# Recognition of a bacterial DUF3806 protein by a helical minibinder

A hydrophobic surface bordered by charges poses a double problem: a binder must cover the nonpolar side chains while leaving the charged ones a partner or access to water. This site on a bacterial DUF3806 domain-containing protein adds a loop with backbone groups available for hydrogen bonding. All structures and binding changes described here come from computation, not from laboratory measurement.

Target sequence: MEEKLEPLSPDDISSLEAQRIWVRDHYEPEARHKFETVDGKLHLLDVILREKWIDAEETWKLQSLGVVFGDVLVQEYGCQWIMVEDQYGRDPCLCIPRTAIKLFPLTMISKRVEQGEEVDVRDFYEEMFALIEDMKAEYRVQ

Starting minibinder, 66 residues: PELMLKVLEKFSRFLGKFAPKAFSLVRKGNLEDEKKKEETYDKLRIVFRDAGISFETFLDYLERQQ

This is the structural model for those sequences.
Amino acid sequence: MEEKLEPLSPDDISSLEAQRIWVRDHYEPEARHKFETVDGKLHLLDVILREKWIDAEETWKLQSLGVVFGDVLVQEYGCQWIMVEDQYGRDPCLCIPRTAIKLFPLTMISKRVEQGEEVDVRDFYEEMFALIEDMKAEYRVQ
Amino acid sequence: PELMLKVLEKFSRFLGKFAPKAFSLVRKGNLEDEKKKEETYDKLRIVFRDAGISFETFLDYLERQQ
């Protein structure tokens, strides 16, 4: 099945922003500036997961962690948020310009937690980074 | 088919941790018959999606190796 790629609609943008804000607000107001950085995002995700603040059934909350993890990838790789529609649904996706690399960050954390796995977001980030770098080499001509 | 397993092994550090079922699906799948290949691919799409990577990304990479 071919993937259909679409820009984010205004509703998509609003939904992702609500999820970002929900995650960000776990920092105290005087510490929220930390959320602007890659390390601050990863730290907060790690704390939320280690402290088990979200039950495995709370899909929207778990996917909100995925949105923030996706924003880490945007900051590190210059990825772009798009929507992908295929036979399995319509989902937010990250694409890396001038490559065929597409990532689905909303499931990266939620599927692990739903299956009862402990999630180390920094480890997952490092393994994902290594994979992406190896795949990007195929597109380096640009 | 042999190329696909070779590429899976190249990325086994990530795939072995977060999408281990991909290896058995490729080994057990009939990739010579177009209908059975599509069935295997549909299962792989789910496995890759759950790990956070598009299976179509993997297929594009695979085609570039040929």

Initially, binder helix 1 lies against the target's F124, M128, L131 and M135. Helix 3 meets target Y88, F104 and K111, the following loop pairs with the backbone of target K102 and F104, and helix 4 reaches target E138 and Y139. Each candidate carries substitutions in the current lead, the best binder so far, and is compared with it.

## Helix 3 and the target's tyrosine loop

D42L, in helix 3, is predicted to disfavor binding. The aspartate residue makes a backbone hydrogen bond with target Y88, whereas leucine only grazes target Q87 and Y88. Binder T57 also loses contact with target A100. A polar interaction seems to be surrendered for little packing, and the starting design remains the current lead.

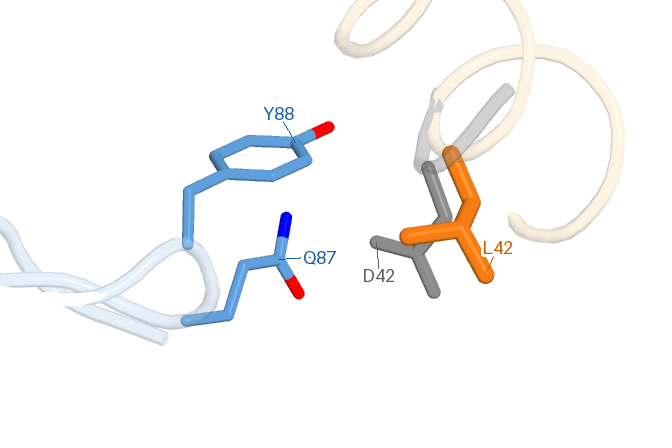
D42L beside target Q87 and Y88, with the old side chain gray, the new one orange and target residues blue. Here and below, any dashes link polar atoms that lie close in one sampled model; the discussion ignores those that don't recur across predictions.

## Helix 1 and its adjoining loop

With F14I, K17Y and R49M, predicted binding is stronger than the current lead's. I14 keeps packing against target E127, M128 and L131, leaves F124 and gains a backbone hydrogen bond with target R112. Y17 trades salt bridges with target D123 and E127 for a hydrogen bond to Q115. In helix 3, M49 gives up salt bridges with target D86 and D91 but rests against D91 and F104.

Binder F18 also moves from target F124 and E127 to K111, suggesting that this region settles differently. All three substitutions are carried forward, and none can be credited alone.

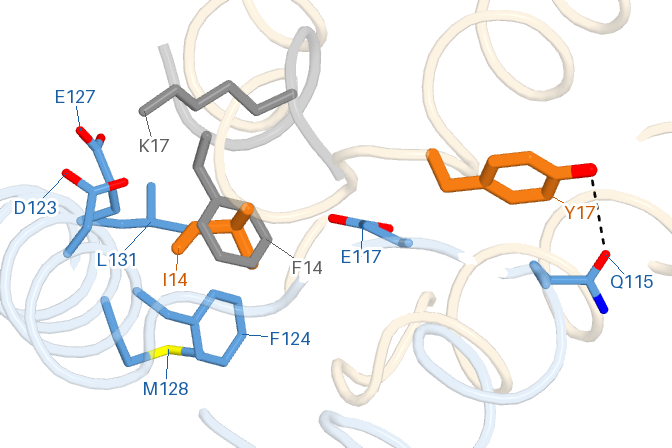
F14I and K17Y with target Q115, D123, F124, E127, M128 and L131.

With P1M and Y17D, modelled binding rises, and both are kept. Position 1 has no lasting target contact before or after. Position 17 leaves target Q115 to lie against E117. Two neighboring carboxylates should repel, so the contacts do not explain the gain.

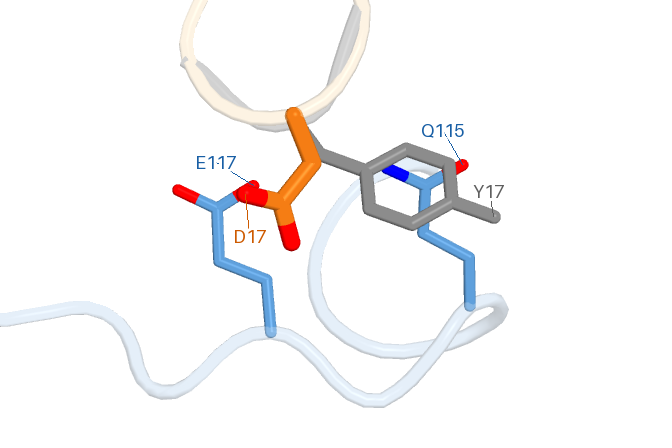
Y17D beside target Q115 and E117.

In predicted binding, the R13K variant is unchanged. Either cation packs against target E127, consistent with a conservative exchange, although binder K10 loses its salt bridge with target D134. The current lead keeps R13.

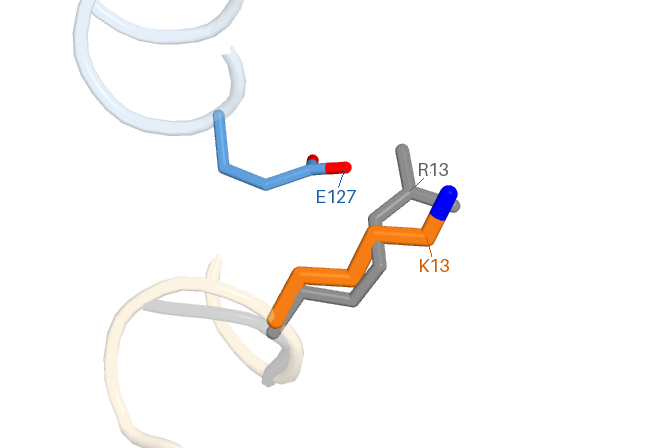
R13K beside target E127.

Together, I14F, D17K and M49R are computed to disfavor binding and are discarded. These reversions restore salt bridges from position 17 to target D123 and E127, and from position 49 to target D86 and D91. However, position 14 loses its backbone bond with target R112, binder F18 retreats from target K111 and Q115, and binder K10 parts from target D134. More salt bridges evidently need not make a better interface.

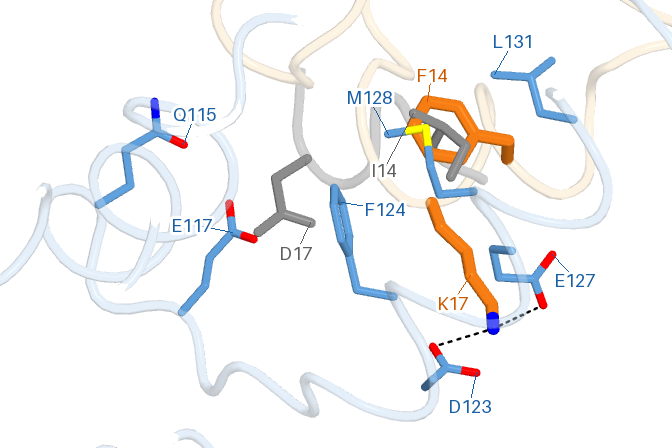
I14F and D17K with target E117, D123, F124, E127, M128 and L131.

Against the current lead, the candidate with D17H, D42L and E56H is predicted to be weaker. The histidines pack against target E117 and E3, respectively, removing two like-charge pairings, and L42 now lies against target Y88. These contacts look harmless. D42L is a suspect because it fares poorly alone, but its share here is unknown. None is kept.

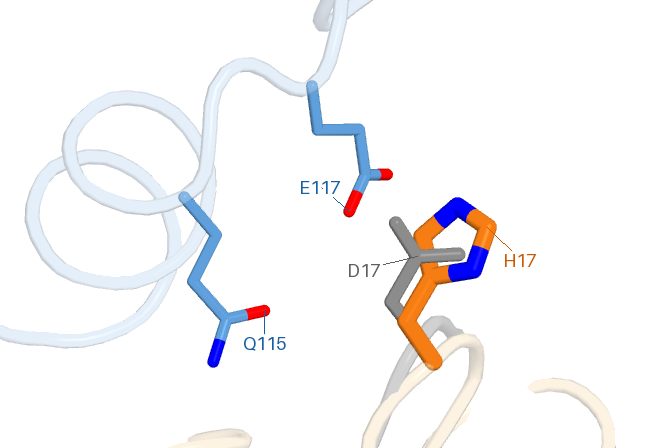
D17H beside target Q115 and E117.

## Helix 4, the backbone-pairing loop and the periphery

With I53L, E56M and R64Y, modelled binding drops sharply, and the current lead stands. In the binder's loop, I53 packs against target L103, which leucine scarcely reaches. In helix 4, M56 lies against target M1 and E3, while Y64 keeps the hydrogen bond to target E138's backbone but loses Q142. Altered branching at 53 or lost charge at 64 could each matter.

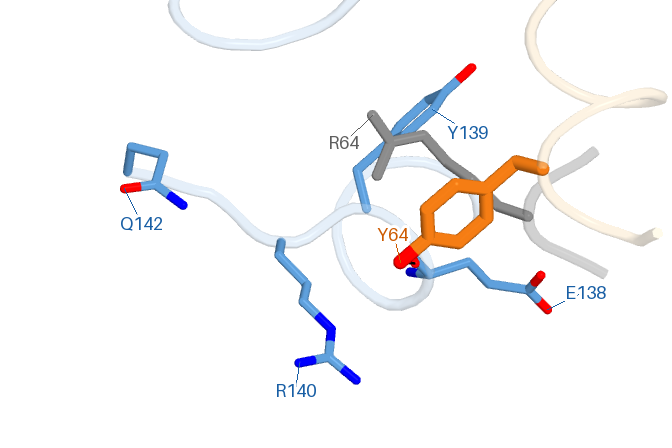
R64Y among target E138, Y139, R140 and Q142.

The D60V variant has impaired predicted binding and is set aside. Aspartate rests against target A100 and hydrogen bonds to Y139. Valine touches both but cannot accept a bond from the tyrosine hydroxyl. That is the likely cost, despite a new hydrogen bond between binder Y61 and target D134.

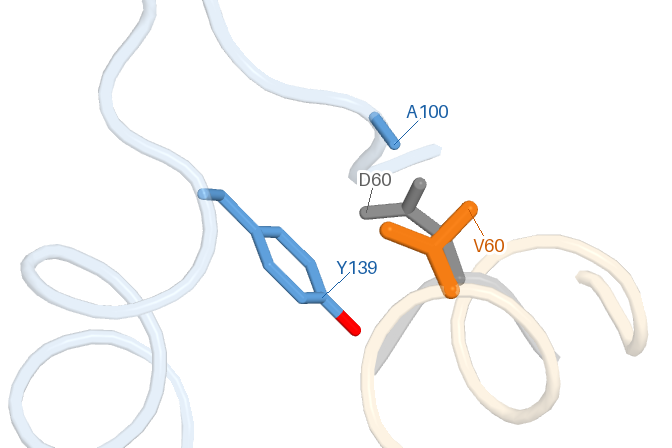
D60V with target A100 and Y139.

E9D, in helix 1, has a neutral predicted influence on binding. Neither acid makes a persistent target contact, so its length probably matters little. The salt bridge between binder K10 and target D134 again disappears without evident cost. E9 stays.

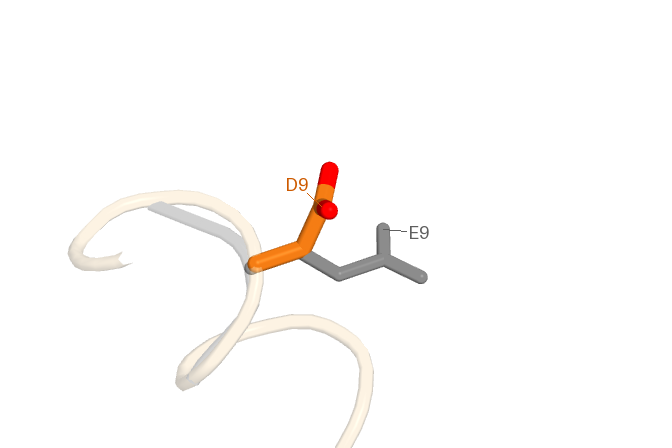
E9D, with no target residue near enough to draw.

With S54F and Y61V, computed binding is far weaker than the current lead's. F54 preserves the backbone pairing with target K102 and adds packing against F104, but neighboring binder I53 loses target L103. V61 keeps target M135 but no longer reaches E138, and binder R64 loses its bond to that glutamate's backbone. A crowded loop, a less supported helix 4, or both may be responsible. Neither substitution is kept.

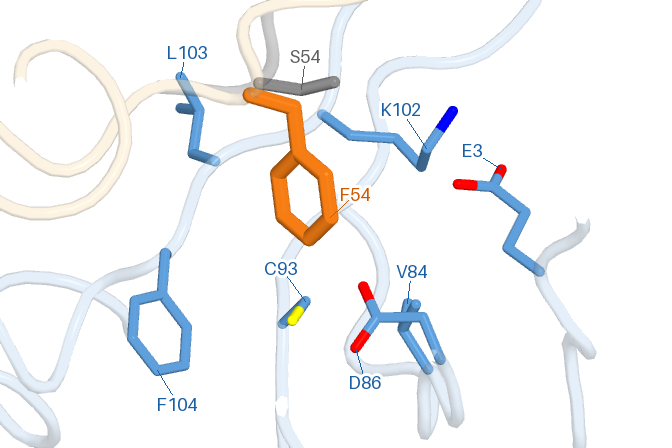
S54F with target K102, L103 and F104, and nearby E3, V84, D86 and C93.

## Where helices 1 and 3 meet the target's helices

With K10E and D50N, modelled binding holds steady. E10 turns the salt bridge with target D134 into a like-charge pairing, and N50 lies against target K111 much as aspartate does. Neither original charge appears essential, unless the effects cancel. The current lead is retained.

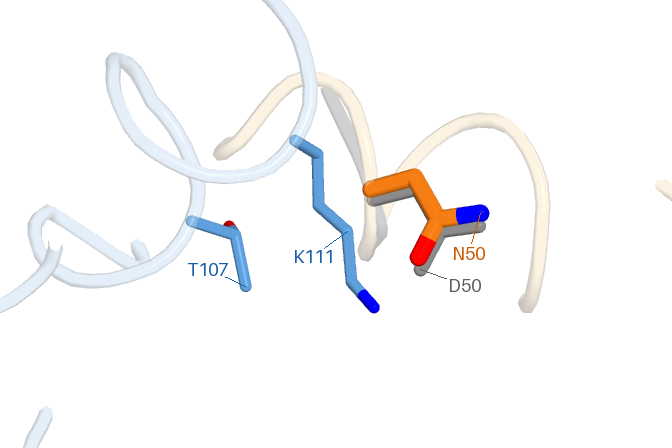
D50N beside target T107 and K111.

Predicted binding of the A51E variant is severely impaired. At the end of helix 3, glutamate keeps alanine's backbone bond with target R112 and adds packing and a salt bridge there. Yet it also approaches the target's acidic E117, while binder D17 and F18 lose their packing against target E117 and K111, respectively. The added bulk and charge probably disturb these neighbors. A51 stays.

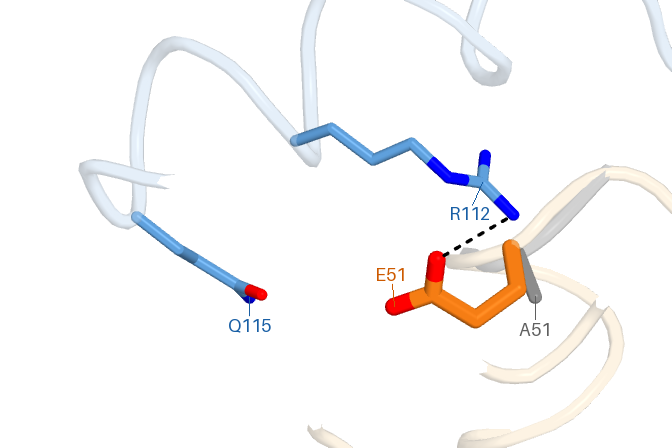
A51E beside target R112 and Q115.

I14Y, in helix 1, is predicted to favor binding and joins the current lead. Tyrosine retains the backbone bond with target R112 and packing against F124, M128 and L131, while dropping contact with target E127. Elsewhere, binder D42 gains a hydrogen bond to target Y88. The ring may fill the hydrophobic patch more fully, although the contacts alone do not establish this.

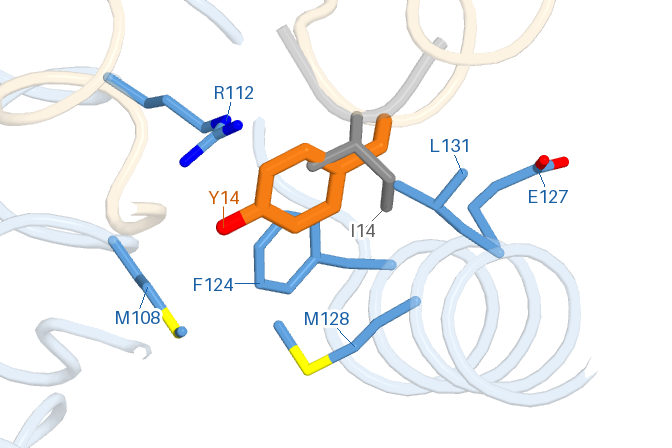
I14Y among target M108, R112, F124, E127, M128 and L131.

K10E alone is computed to be equivalent to the current lead and is not adopted. Here lysine only brushes target L131, and glutamate sits near target D134. Tolerance of a charge reversal suggests a peripheral position where water screens the repulsion.

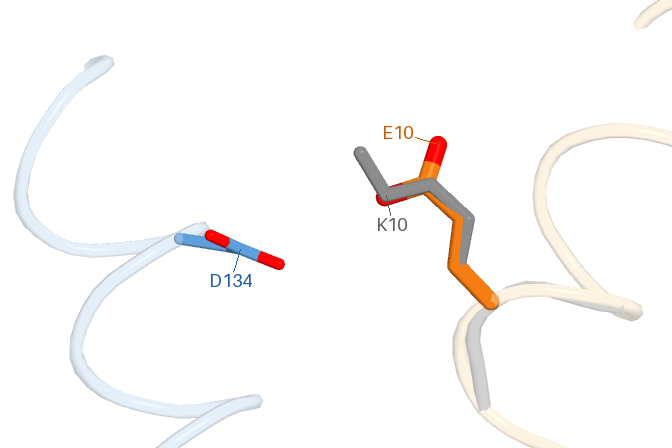
K10E beside target D134.

With Y14F and R64K, predicted binding stays level. F14 makes the same contacts as tyrosine, suggesting that the hydroxyl is dispensable. In helix 4, K64 loses the hydrogen bond to target E138's backbone but keeps a positive charge and packing against target E138 and Y139. Neither substitution is carried forward.

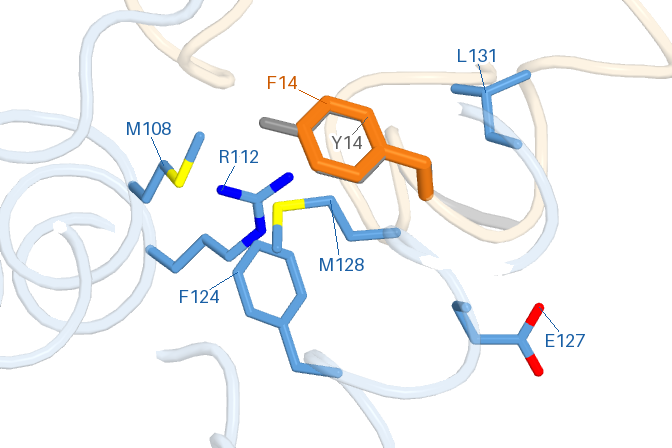
Y14F among target M108, R112, F124, E127, M128 and L131.

The variant with D17K and M49R is unchanged in modelled binding and is not retained. K17 stays against target E117, though without aspartate's backbone bond, and R49 recovers salt bridges with target D86 and D91. The same pair fares worse when accompanied by I14F, where K17 turns toward target D123 and E127. Its effect therefore seems to depend on position 14 and the seating of the adjoining loop.

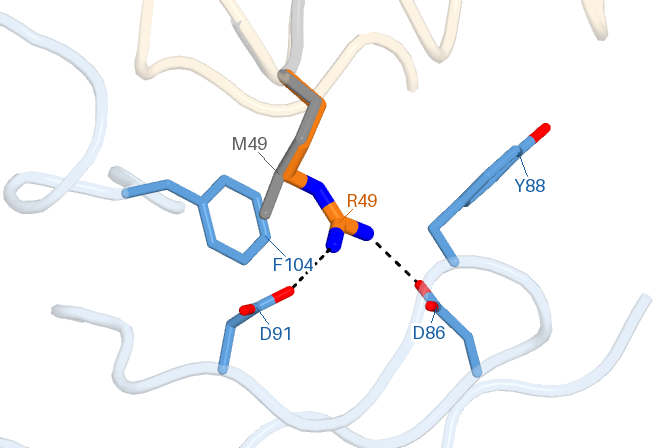
M49R among target D86, Y88, D91 and F104.

## Helix 4 against the target's C-terminal helix

T57W is predicted to disfavor binding. Threonine hydrogen bonds to the backbone of target A100 and K102. Tryptophan spreads across target A100, I101, L103, L131 and M135 but makes neither bond, and binder I53 loses target L103. Broader packing apparently cannot replace a well-placed hydroxyl, so T57 stays.

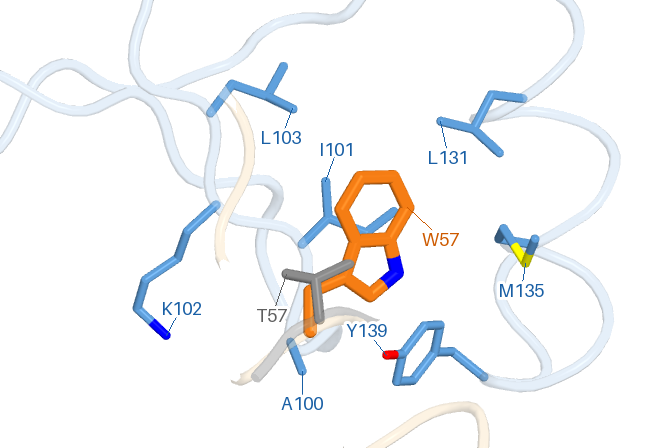
T57W among target A100, I101, K102, L103, L131, M135 and Y139.

Relative to the current lead, L15Y with R64L gives far weaker predicted binding, and both are discarded. Position 15, in helix 1, only skims target R112 with either residue. L64 still touches target E138 and Y139 but lacks arginine's charge and hydrogen bond. Binder D17 also loses packing with target E117, and binder D42 its bond to target Y88. Because the candidate with K64 tolerates losing the hydrogen bond, lost charge or disruption by the larger Y15 is a likelier cause.

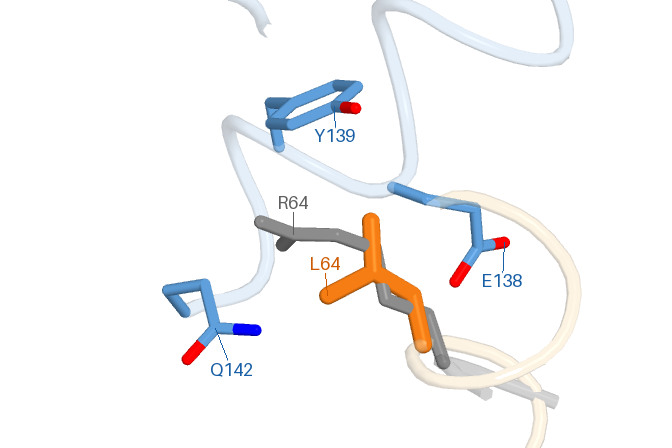
R64L beside target E138, Y139 and Q142.

With Y61M, computed binding holds steady. Methionine preserves tyrosine's packing against target M135 and E138 and also reaches Y139, while binder D60 and R64 lose some packing. Reach may matter more than aromaticity here, which would also fit the poor candidate containing the shorter valine. The current lead keeps Y61.

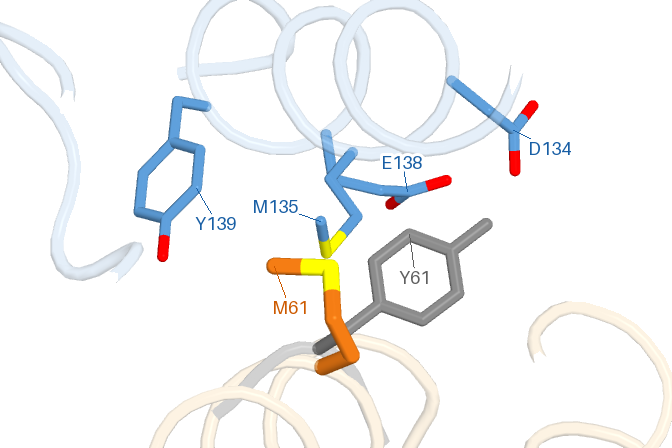
Y61M among target D134, M135, E138 and Y139.

## The whole interface

The best design carries P1M, F14Y, K17D and R49M relative to the start. Its predicted binding is far better, and its interface is modelled with confidence.

Final sequence: MELMLKVLEKFSRYLGDFAPKAFSLVRKGNLEDEKKKEETYDKLRIVFMDAGISFETFLDYLERQQ

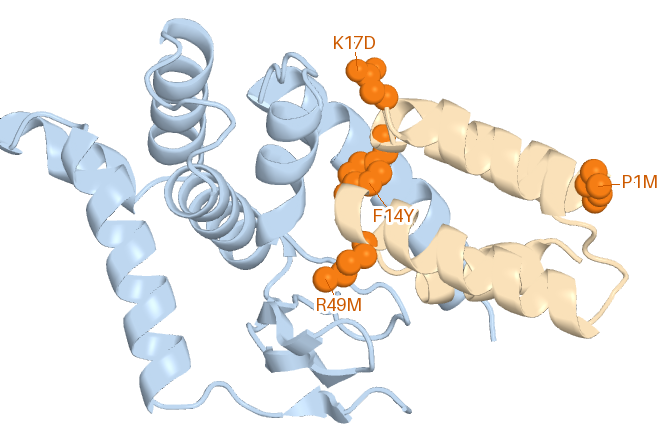
The final complex, with the target pale blue, the binder pale orange and side chains that differ from the start as orange spheres.

The predictions favor a binder that covers the target's F124, M128, L131 and M135 with large, mostly nonpolar side chains: F11, an aromatic ring at 14, and tyrosine or methionine at 61. In the favored arrangement, binder F18 lies against target K111, R112 and Q115, with binder D17 beside target E117. Position 49 covers target F104 and can be methionine or, alongside Y14 and K17, arginine.

They also favor precise polar contacts. Binder G52 and S54 pair with the target's backbone, flanking I53 against target L103. Threonine at 57 bonds to the same target loop, aspartates at 42 and 60 meet target Y88 and Y139, and a long cation appears to suit position 64. Positions 9, 10 and 13 tolerate the exchanges tried.

The predictions argue against glutamate in place of the small A51, and against hydrophobic replacements for the hydrogen-bonding residues at 42, 57 and 60. Combinations that loosen I53 or remove the charge at 64 also fare poorly, although their individual causes remain unresolved. At this site, an added salt bridge or a larger side chain is not expected to help if it displaces the contacts around it.